Interviewer: The target is a winged helix-turn-helix transcriptional regulator from a Chloroflexota bacterium, possibly just one domain of it.

Target sequence: MDEVVRAGDLEIDLGRRLVRRRGEVIPLSRTEWLLLQYLAANAGKVMGTAEVLRAVWGPEYEDDIQHLRVWISRLRRKLAAGQGESPGVIKTMQGVGYMLDAEAPAGDR

Starting minibinder: SEEDRQIQDVLLDLMAEALVYKEDNPGATPEDLYDVFERKLPNFIFKGSEEETRRIKRKAKALYRKRIRLFLRAQ

Modelled complex:
């Protein structure tokens, strides 16, 4: 039922494994998609840096904080492509990790 | 200290944004990279008071500008 996560003007379809902006698919690399999928599956929750690294790249990467910073930045730029200066949907929770800032699904909370 | 740790985290995050910007914009000037700091900072959520947050941002900005100058010289 709730396989689509909405954040800003983005529709993140977890079932079909794609993200759209106003109906147009935004092409992502495999790594960018896995990162977005992980954050979107946990939308609204702050995901710790080591936790994200472990989930997307495996336990050998859990200490490579700079690796995650670069991939988050790449993902942010692709998700913002063609947009003005609107705030992004991926927030950095300082000293903790990252969160996809999404609307709660319609229906019961 | 906790403040120093937060300053370093912000600095490293914004340096990553600058590096990615420069990948997409090889002719980026120092001013372009300084502007990256300002445009991307709203994506950062801080836990402390407004006073603590302003101090962290100010110090991080100063260090960021120094790091950008060093980065461009090393090119």
């Amino acid at each position: 039922m709730d396989e689509v996560v909405r954040a800003g003007d983005l529709e993140i379809d977890l079932g079909r494994r794609l993200v759209r902006r106003r109906g147009e698919v935004i092409p992502l690399s495999r790594t960018e998609w896995l990162l977005l999928q992980y954050l979107a599956a946990n939308a609204g929750k702050v995901m710790g840096t080591a936790e994200v690294l472990r989930a997307v790249w495996g336990p050998e990467y859990e200490d490579d904080i700079q690796h995650l910073r670069v991939w988050i930045s790449r993902l942010r730029r692709k998700l913002a492509a063609g947009q003005g200066e609107s705030p992004g949907v991926i927030k950095t929770m300082q000293g903790v990790g990252y969160m996809l800032d999404a609307e709660a699904p319609a229906g019961d909370r | 200290s906790e403040e120093d740790r937060q300053i370093q985290d912000v600095l490293l995050d914004l340096m990553a944004e600058a590096l990615v910007y420069k990948e997409d914009n090889p002719g980026a000037t120092p001013e372009d990279l300084y502007d990256v700091f300002e445009r991307k900072l709203p994506n950062f959520i801080f836990k402390g008071s407004e006073e603590e947050t302003r101090r962290i941002k100010r110090k991080a900005k100063a260090l960021y500008r120094k790091r950008i100058r060093l980065f461009l010289r090393a090119q």

Designer: All structures and effects on binding here are computed estimates, with no experimental test behind them.

Interviewer: The first candidate is E17Q, in the binder's first helix. E17 packs against and hydrogen-bonds to the target's S73, and forms a salt bridge with its R76. What happens?

Designer: It ranks far worse than the starting design, with no reliable placement on the target. Glutamine keeps the size and can still hydrogen-bond, so the missing negative charge is the likely cause.

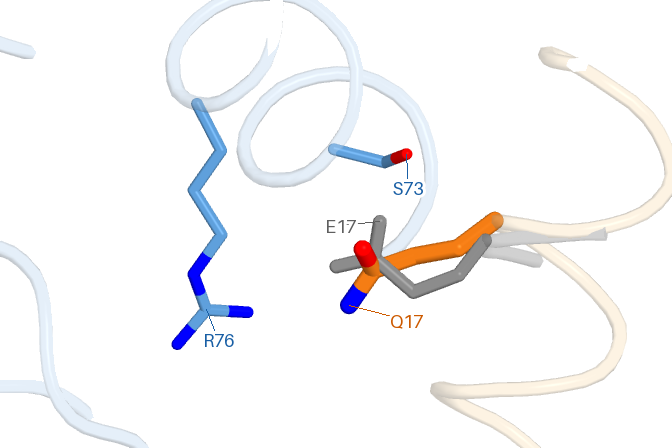
E17Q overlaid on the earlier pose near target S73 and R76, with the old side chain gray, the new one orange and target residues blue. Throughout, dashed lines are the polar contacts of just the one model drawn; the discussion ignores those that don't recur across predictions.

Interviewer: Next come L12K and D24E together, on the same helix. L12 rests against the target's R69, and D24 pairs with its R77.

Designer: The pair scores below the start, and its docking is uncertain. Lysine may repel R69, or the longer glutamate may fit R77 poorly. This candidate can't separate the two.

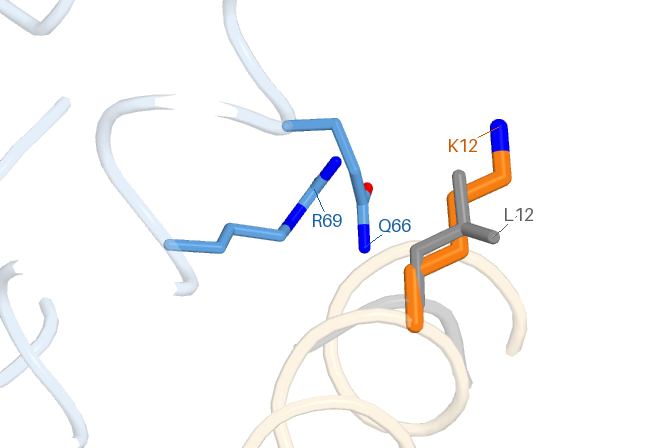
L12K beside target Q66 and R69.

Interviewer: What about D9R? Binder D9, early in that helix, makes a salt bridge with the target's R69.

Designer: It ranks far worse, and no dependable complex emerges. Reversing the charge probably turns an attraction into repulsion between arginines.

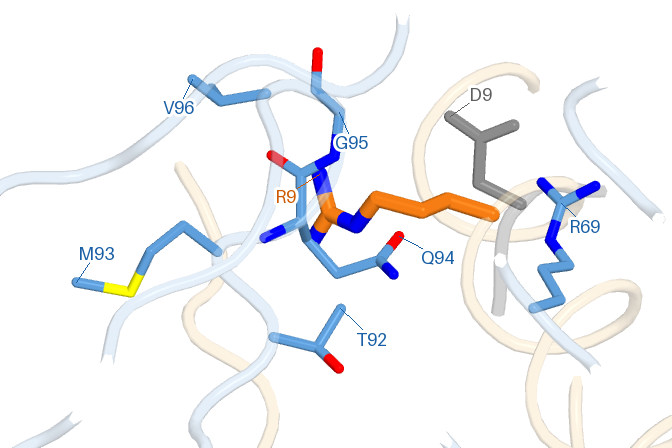
D9R overlaid on the earlier pose near target R69, Q94 and G95.

Interviewer: Toward the helix's other end, E23 forms a salt bridge with the target's R74. How does E23N do?

Designer: It scores far below the start, without a settled pose. Asparagine is both neutral and shorter, so it plausibly lacks the charge and the reach to hold R74.

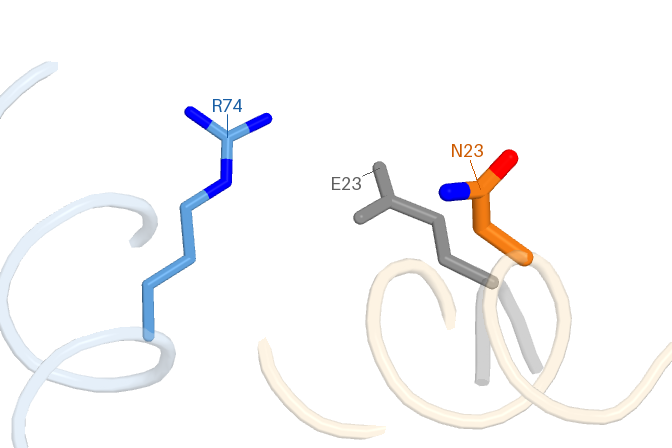
E23N overlaid on the earlier pose near target R74.

Interviewer: F46 sits in the loop after the binder's second helix, against the target's Q94. And F46L?

Designer: That ranks worse, and the binding arrangement becomes unclear. Leucine is still hydrophobic, but may not replace the broad, flat face that the ring offers Q94.

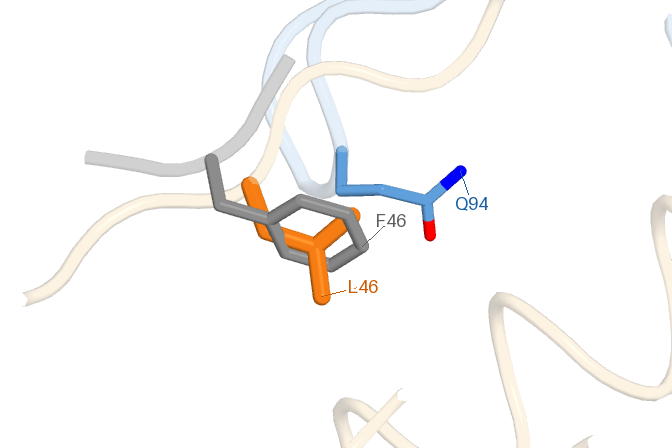
F46L beside target Q94.

Interviewer: Now D13M with R39H. D13, in the first helix, packs and forms a salt bridge with the target's R69, and hydrogen-bonds to its Q94. R39, in the second, packs and pairs with the target's E85.

Designer: Together they score far below the start, with no trustworthy pose. Methionine is neutral and histidine mostly so, which puts both salt bridges at risk. Either change could be responsible.

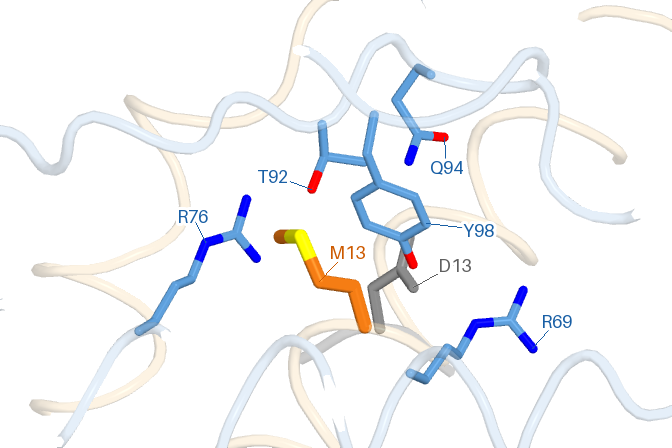
D13M overlaid on the earlier pose near target R69, Q94 and Y98.

Interviewer: Binder V20 nestles among S73, R74 and R77 on a target helix. What does V20I do?

Designer: It ranks worse, and the model can't place it with confidence. The site may be too snug for an extra methyl group, though that is an inference.

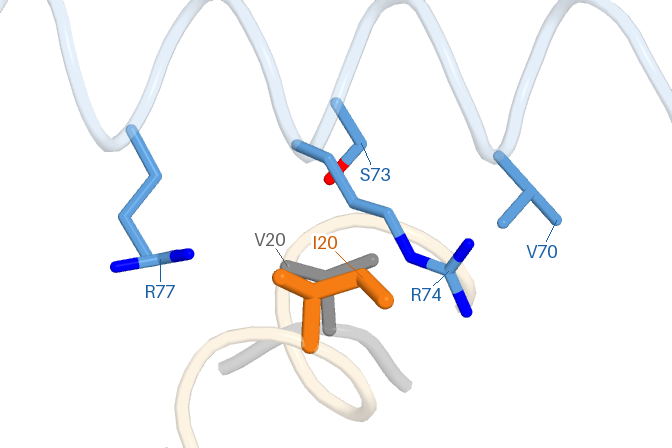
V20I among target V70, S73, R74 and R77.

Interviewer: Take D13N by itself, changing the aspartate that meets the target's R69 and Q94.

Designer: This scores below the start and leaves the docking in doubt. Asparagine has nearly the same shape, so the charge seems to matter here. The starting sequence remains the working design.

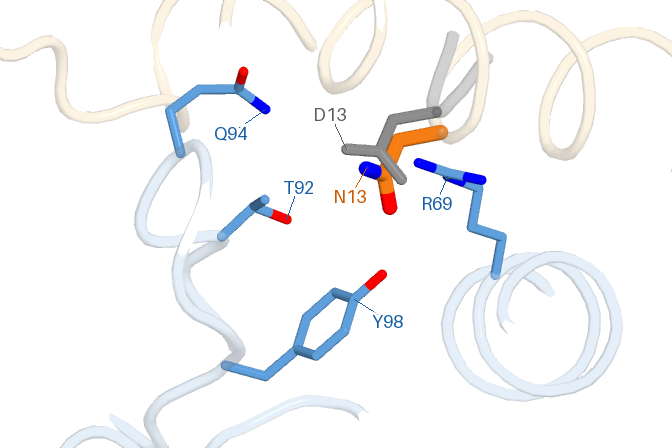
D13N overlaid on the earlier pose near target R69, Q94 and Y98.

Interviewer: How about L12D, replacing the leucine that lies against the target's R69?

Designer: It ranks better and becomes the working design. D12 still packs against R69 and adds a salt bridge, which probably explains the gain: an arginine offers a charged tip as well as a greasy stem. Elsewhere, binder Q6 comes to rest on target Q94 and binder N43 on target R76, while binder V10 eases away from Q94.

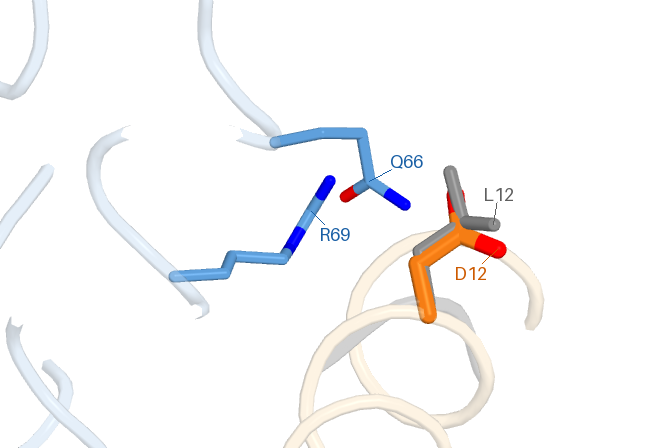
L12D beside target Q66 and R69.

Interviewer: With D12 in place, the first helix's V10 only grazes the target's Q94. What comes of V10I?

Designer: It ranks about level with the working design. Isoleucine does pack against Q94, but the contact brings no clear predicted benefit, so valine stays.

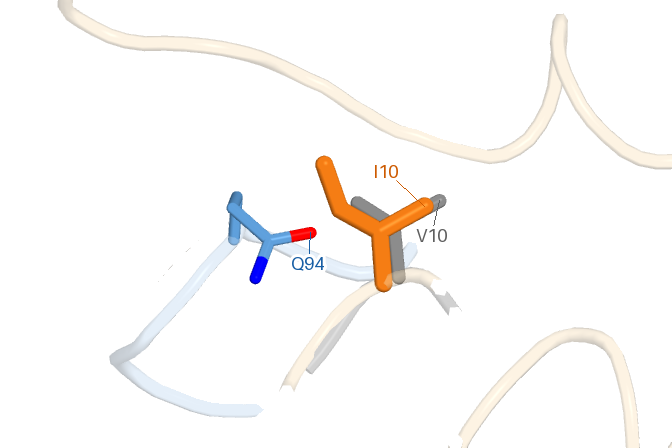
V10I beside target Q94.

Interviewer: Then E17Y, at the glutamate that engages the target's S73 and R76.

Designer: It scores below the working design. Tyrosine packs against target S73, R76 and R77, with a backbone hydrogen bond to S73, but the salt bridge is gone. Binder N43 also loses its packing on R76, and binder I45 on target K91. As with glutamine, the lost charge looks costly, and extra packing doesn't make up for it.

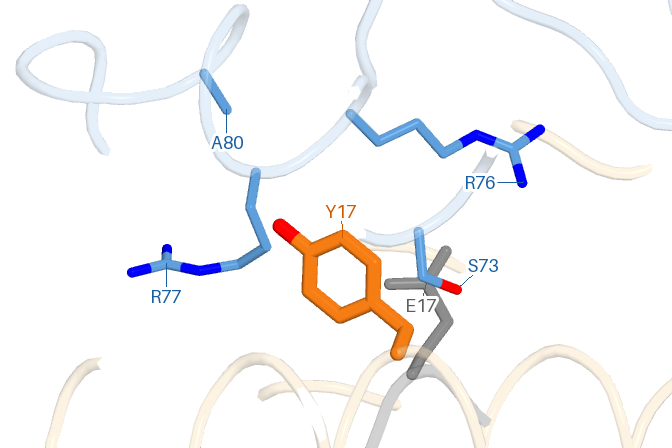
E17Y near target S73, R76 and R77.

Interviewer: Another candidate combines Q6L and E17K. Q6, near the binder's start, packs and hydrogen-bonds with the target's Q94, and E17 has its links to S73 and R76.

Designer: The combination ranks worse and has no convincing pose. Lysine would put a positive charge by R76, while leucine's side chain can't hydrogen-bond. Both are plausible costs, and neither is isolated.

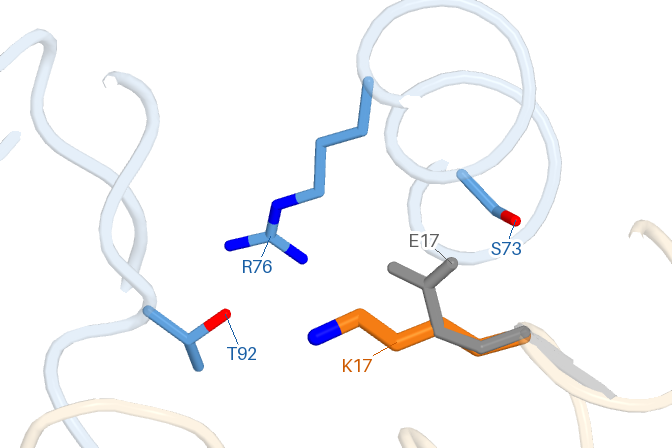
E17K overlaid on the earlier pose near target S73 and R76.

Interviewer: F46L comes up again, now alongside D12. The loop's phenylalanine still leans on the target's Q94.

Designer: It scores below the working design, again with uncertain placement. The same result in both backgrounds supports a preference for the aromatic ring.

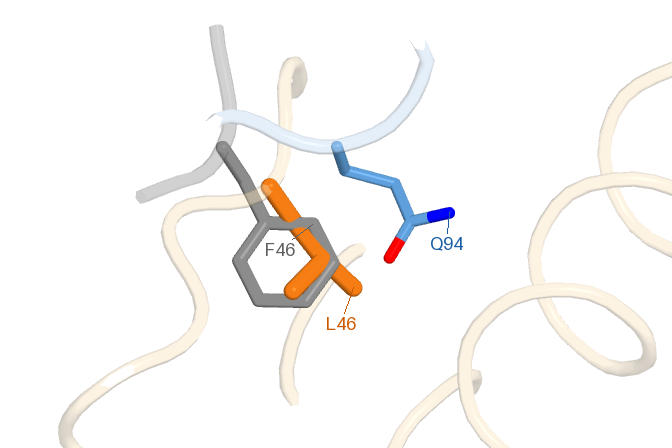
F46L next to target Q94.

Interviewer: What about Y21F with I45G? Y21, in the first helix, just brushes the target's R77. I45, in the loop, packs on the target's K91 and M93, and its backbone hydrogen-bonds to those of T92 and Q94.

Designer: That ranks far worse, with no reliable complex. Glycine removes the packing side chain and may loosen a backbone that pairs with the target's strand. Losing the tyrosine's hydroxyl could contribute too, so I can't blame I45G alone.

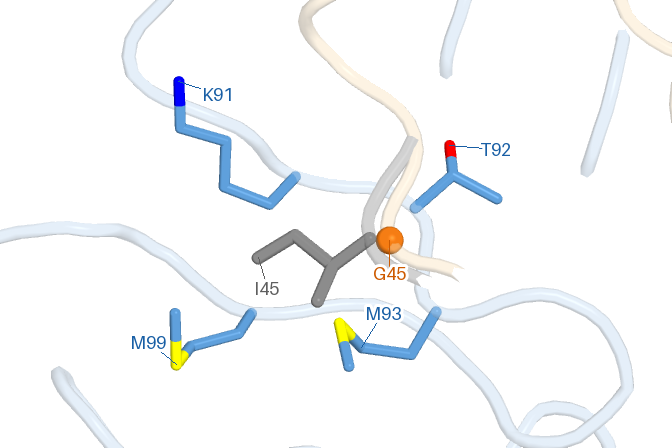
I45G near target K91, T92 and M93.

Interviewer: In the working design, D13 packs against the target's R69 and hydrogen-bonds to its Y98. How does D13T fare?

Designer: It scores far below, and its pose is unresolved. Threonine is neutral, like the other replacements here, and branches close to the backbone. Both charge and shape may suit this spot less well than aspartate's.

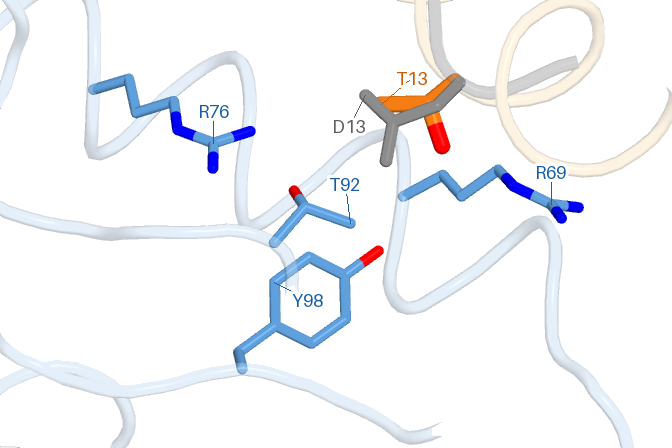
D13T overlaid on the earlier pose near target R69 and Y98.

Interviewer: And Y21E, at the tyrosine that has only a glancing contact with the target's R77?

Designer: This ranks far better and is carried forward as the working design. E21 forms a salt bridge with R77, which binder D24 also engages. Turning a marginal contact into a charge pair is the likely reason.

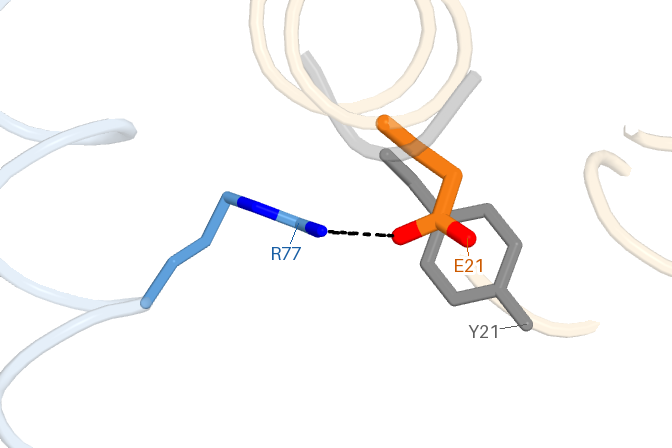
Y21E beside target R77.

Interviewer: With D12 and E21 both present, V10I returns. The valine is still only lightly in touch with the target's Q94.

Designer: This time it scores below the working design. I10 packs on Q94, but binder Q6 loses its hydrogen bond to that residue and binder F44 its packing there. The larger side chain may compete with its neighbors, so the new contact brings no net gain in either background.

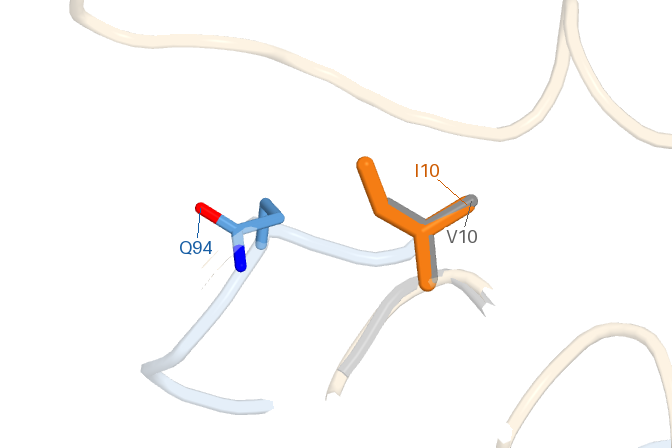
V10I next to target Q94.

Interviewer: Y64, in the binder's third helix, has no lasting contact with the target. What does Y64F do?

Designer: It ranks about the same and isn't kept. Phenylalanine makes no steady contact either, consistent with a position away from the interface.

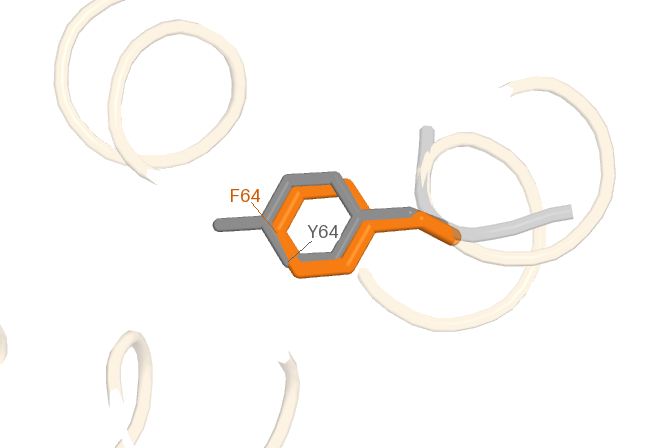
Y64F, with no target residue near enough to draw.

Interviewer: Now D9E with K40S. D9 pairs with the target's R69 and hydrogen-bonds to its Q94 and the backbone of G95. K40, in the second helix, hardly reaches the target's R77.

Designer: The pair scores above the working design and replaces it. Of those earlier contacts, E9 keeps only the hydrogen bond to Q94, and S40 has no steady partner. Binder V10 regains its packing on Q94, while binder Q6 loses its hydrogen bond there and F44 its packing. Binder D13 loses its bond to target Y98.

The contacts don't readily explain the gain. Removing a lysine near R77 might ease repulsion, but neither change is tested alone. Since E9 stays acidic, the earlier D9R result may reflect the positive charge more than the loss of that salt bridge.

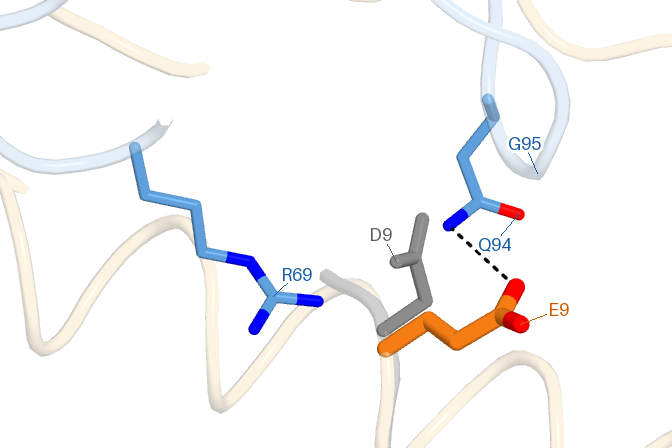
D9E near target R69, Q94 and G95.

Interviewer: Which design is best overall?

Designer: That one, carrying D9E, L12D, Y21E and K40S. It ranks far better than the start, and its interface is predicted with confidence.

Final sequence: SEEDRQIQEVLDDLMAEALVEKEDNPGATPEDLYDVFERSLPNFIFKGSEEETRRIKRKAKALYRKRIRLFLRAQ

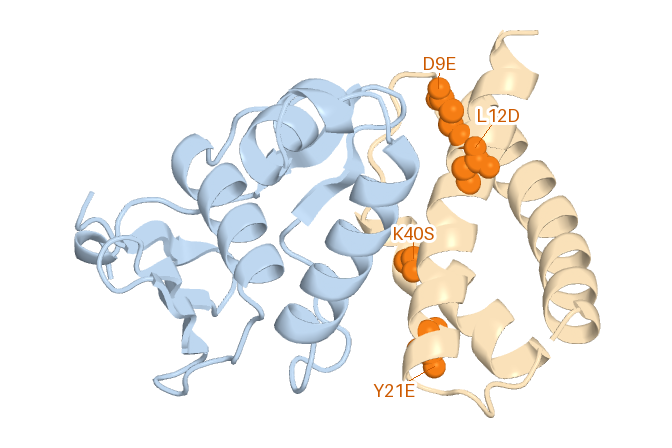
The final complex, with the target pale blue, the binder pale orange and side chains that differ from the start as orange spheres.

Interviewer: So what does this target want from a binder?

Designer: The predictions favor an acidic helix laid along the target's arginines. Binder D12 and D13 pair with target R69, E17 with R76, E23 with R74, and E21 and D24 with R77. Between them, small hydrophobic side chains supply packing: binder A16 on target R69, and V20 among V70, S73, R74 and R77.

The other anchor is the binder's stretch from N43 to F46. Its backbone hydrogen-bonds to the target's T92 and Q94, while binder I45 packs on target M93 and the ring of F46 on Q94. Binder E9 and V10 meet Q94 too. The predictions favor keeping that aromatic ring and, less certainly, the isoleucine.

They argue against neutralizing positions 13, 17 or 23, placing positive charges near the arginines, or enlarging the valines at 10 and 20 to isoleucine. The clearest predicted gains come from putting an acid where an uncharged side chain already lies beside a target arginine.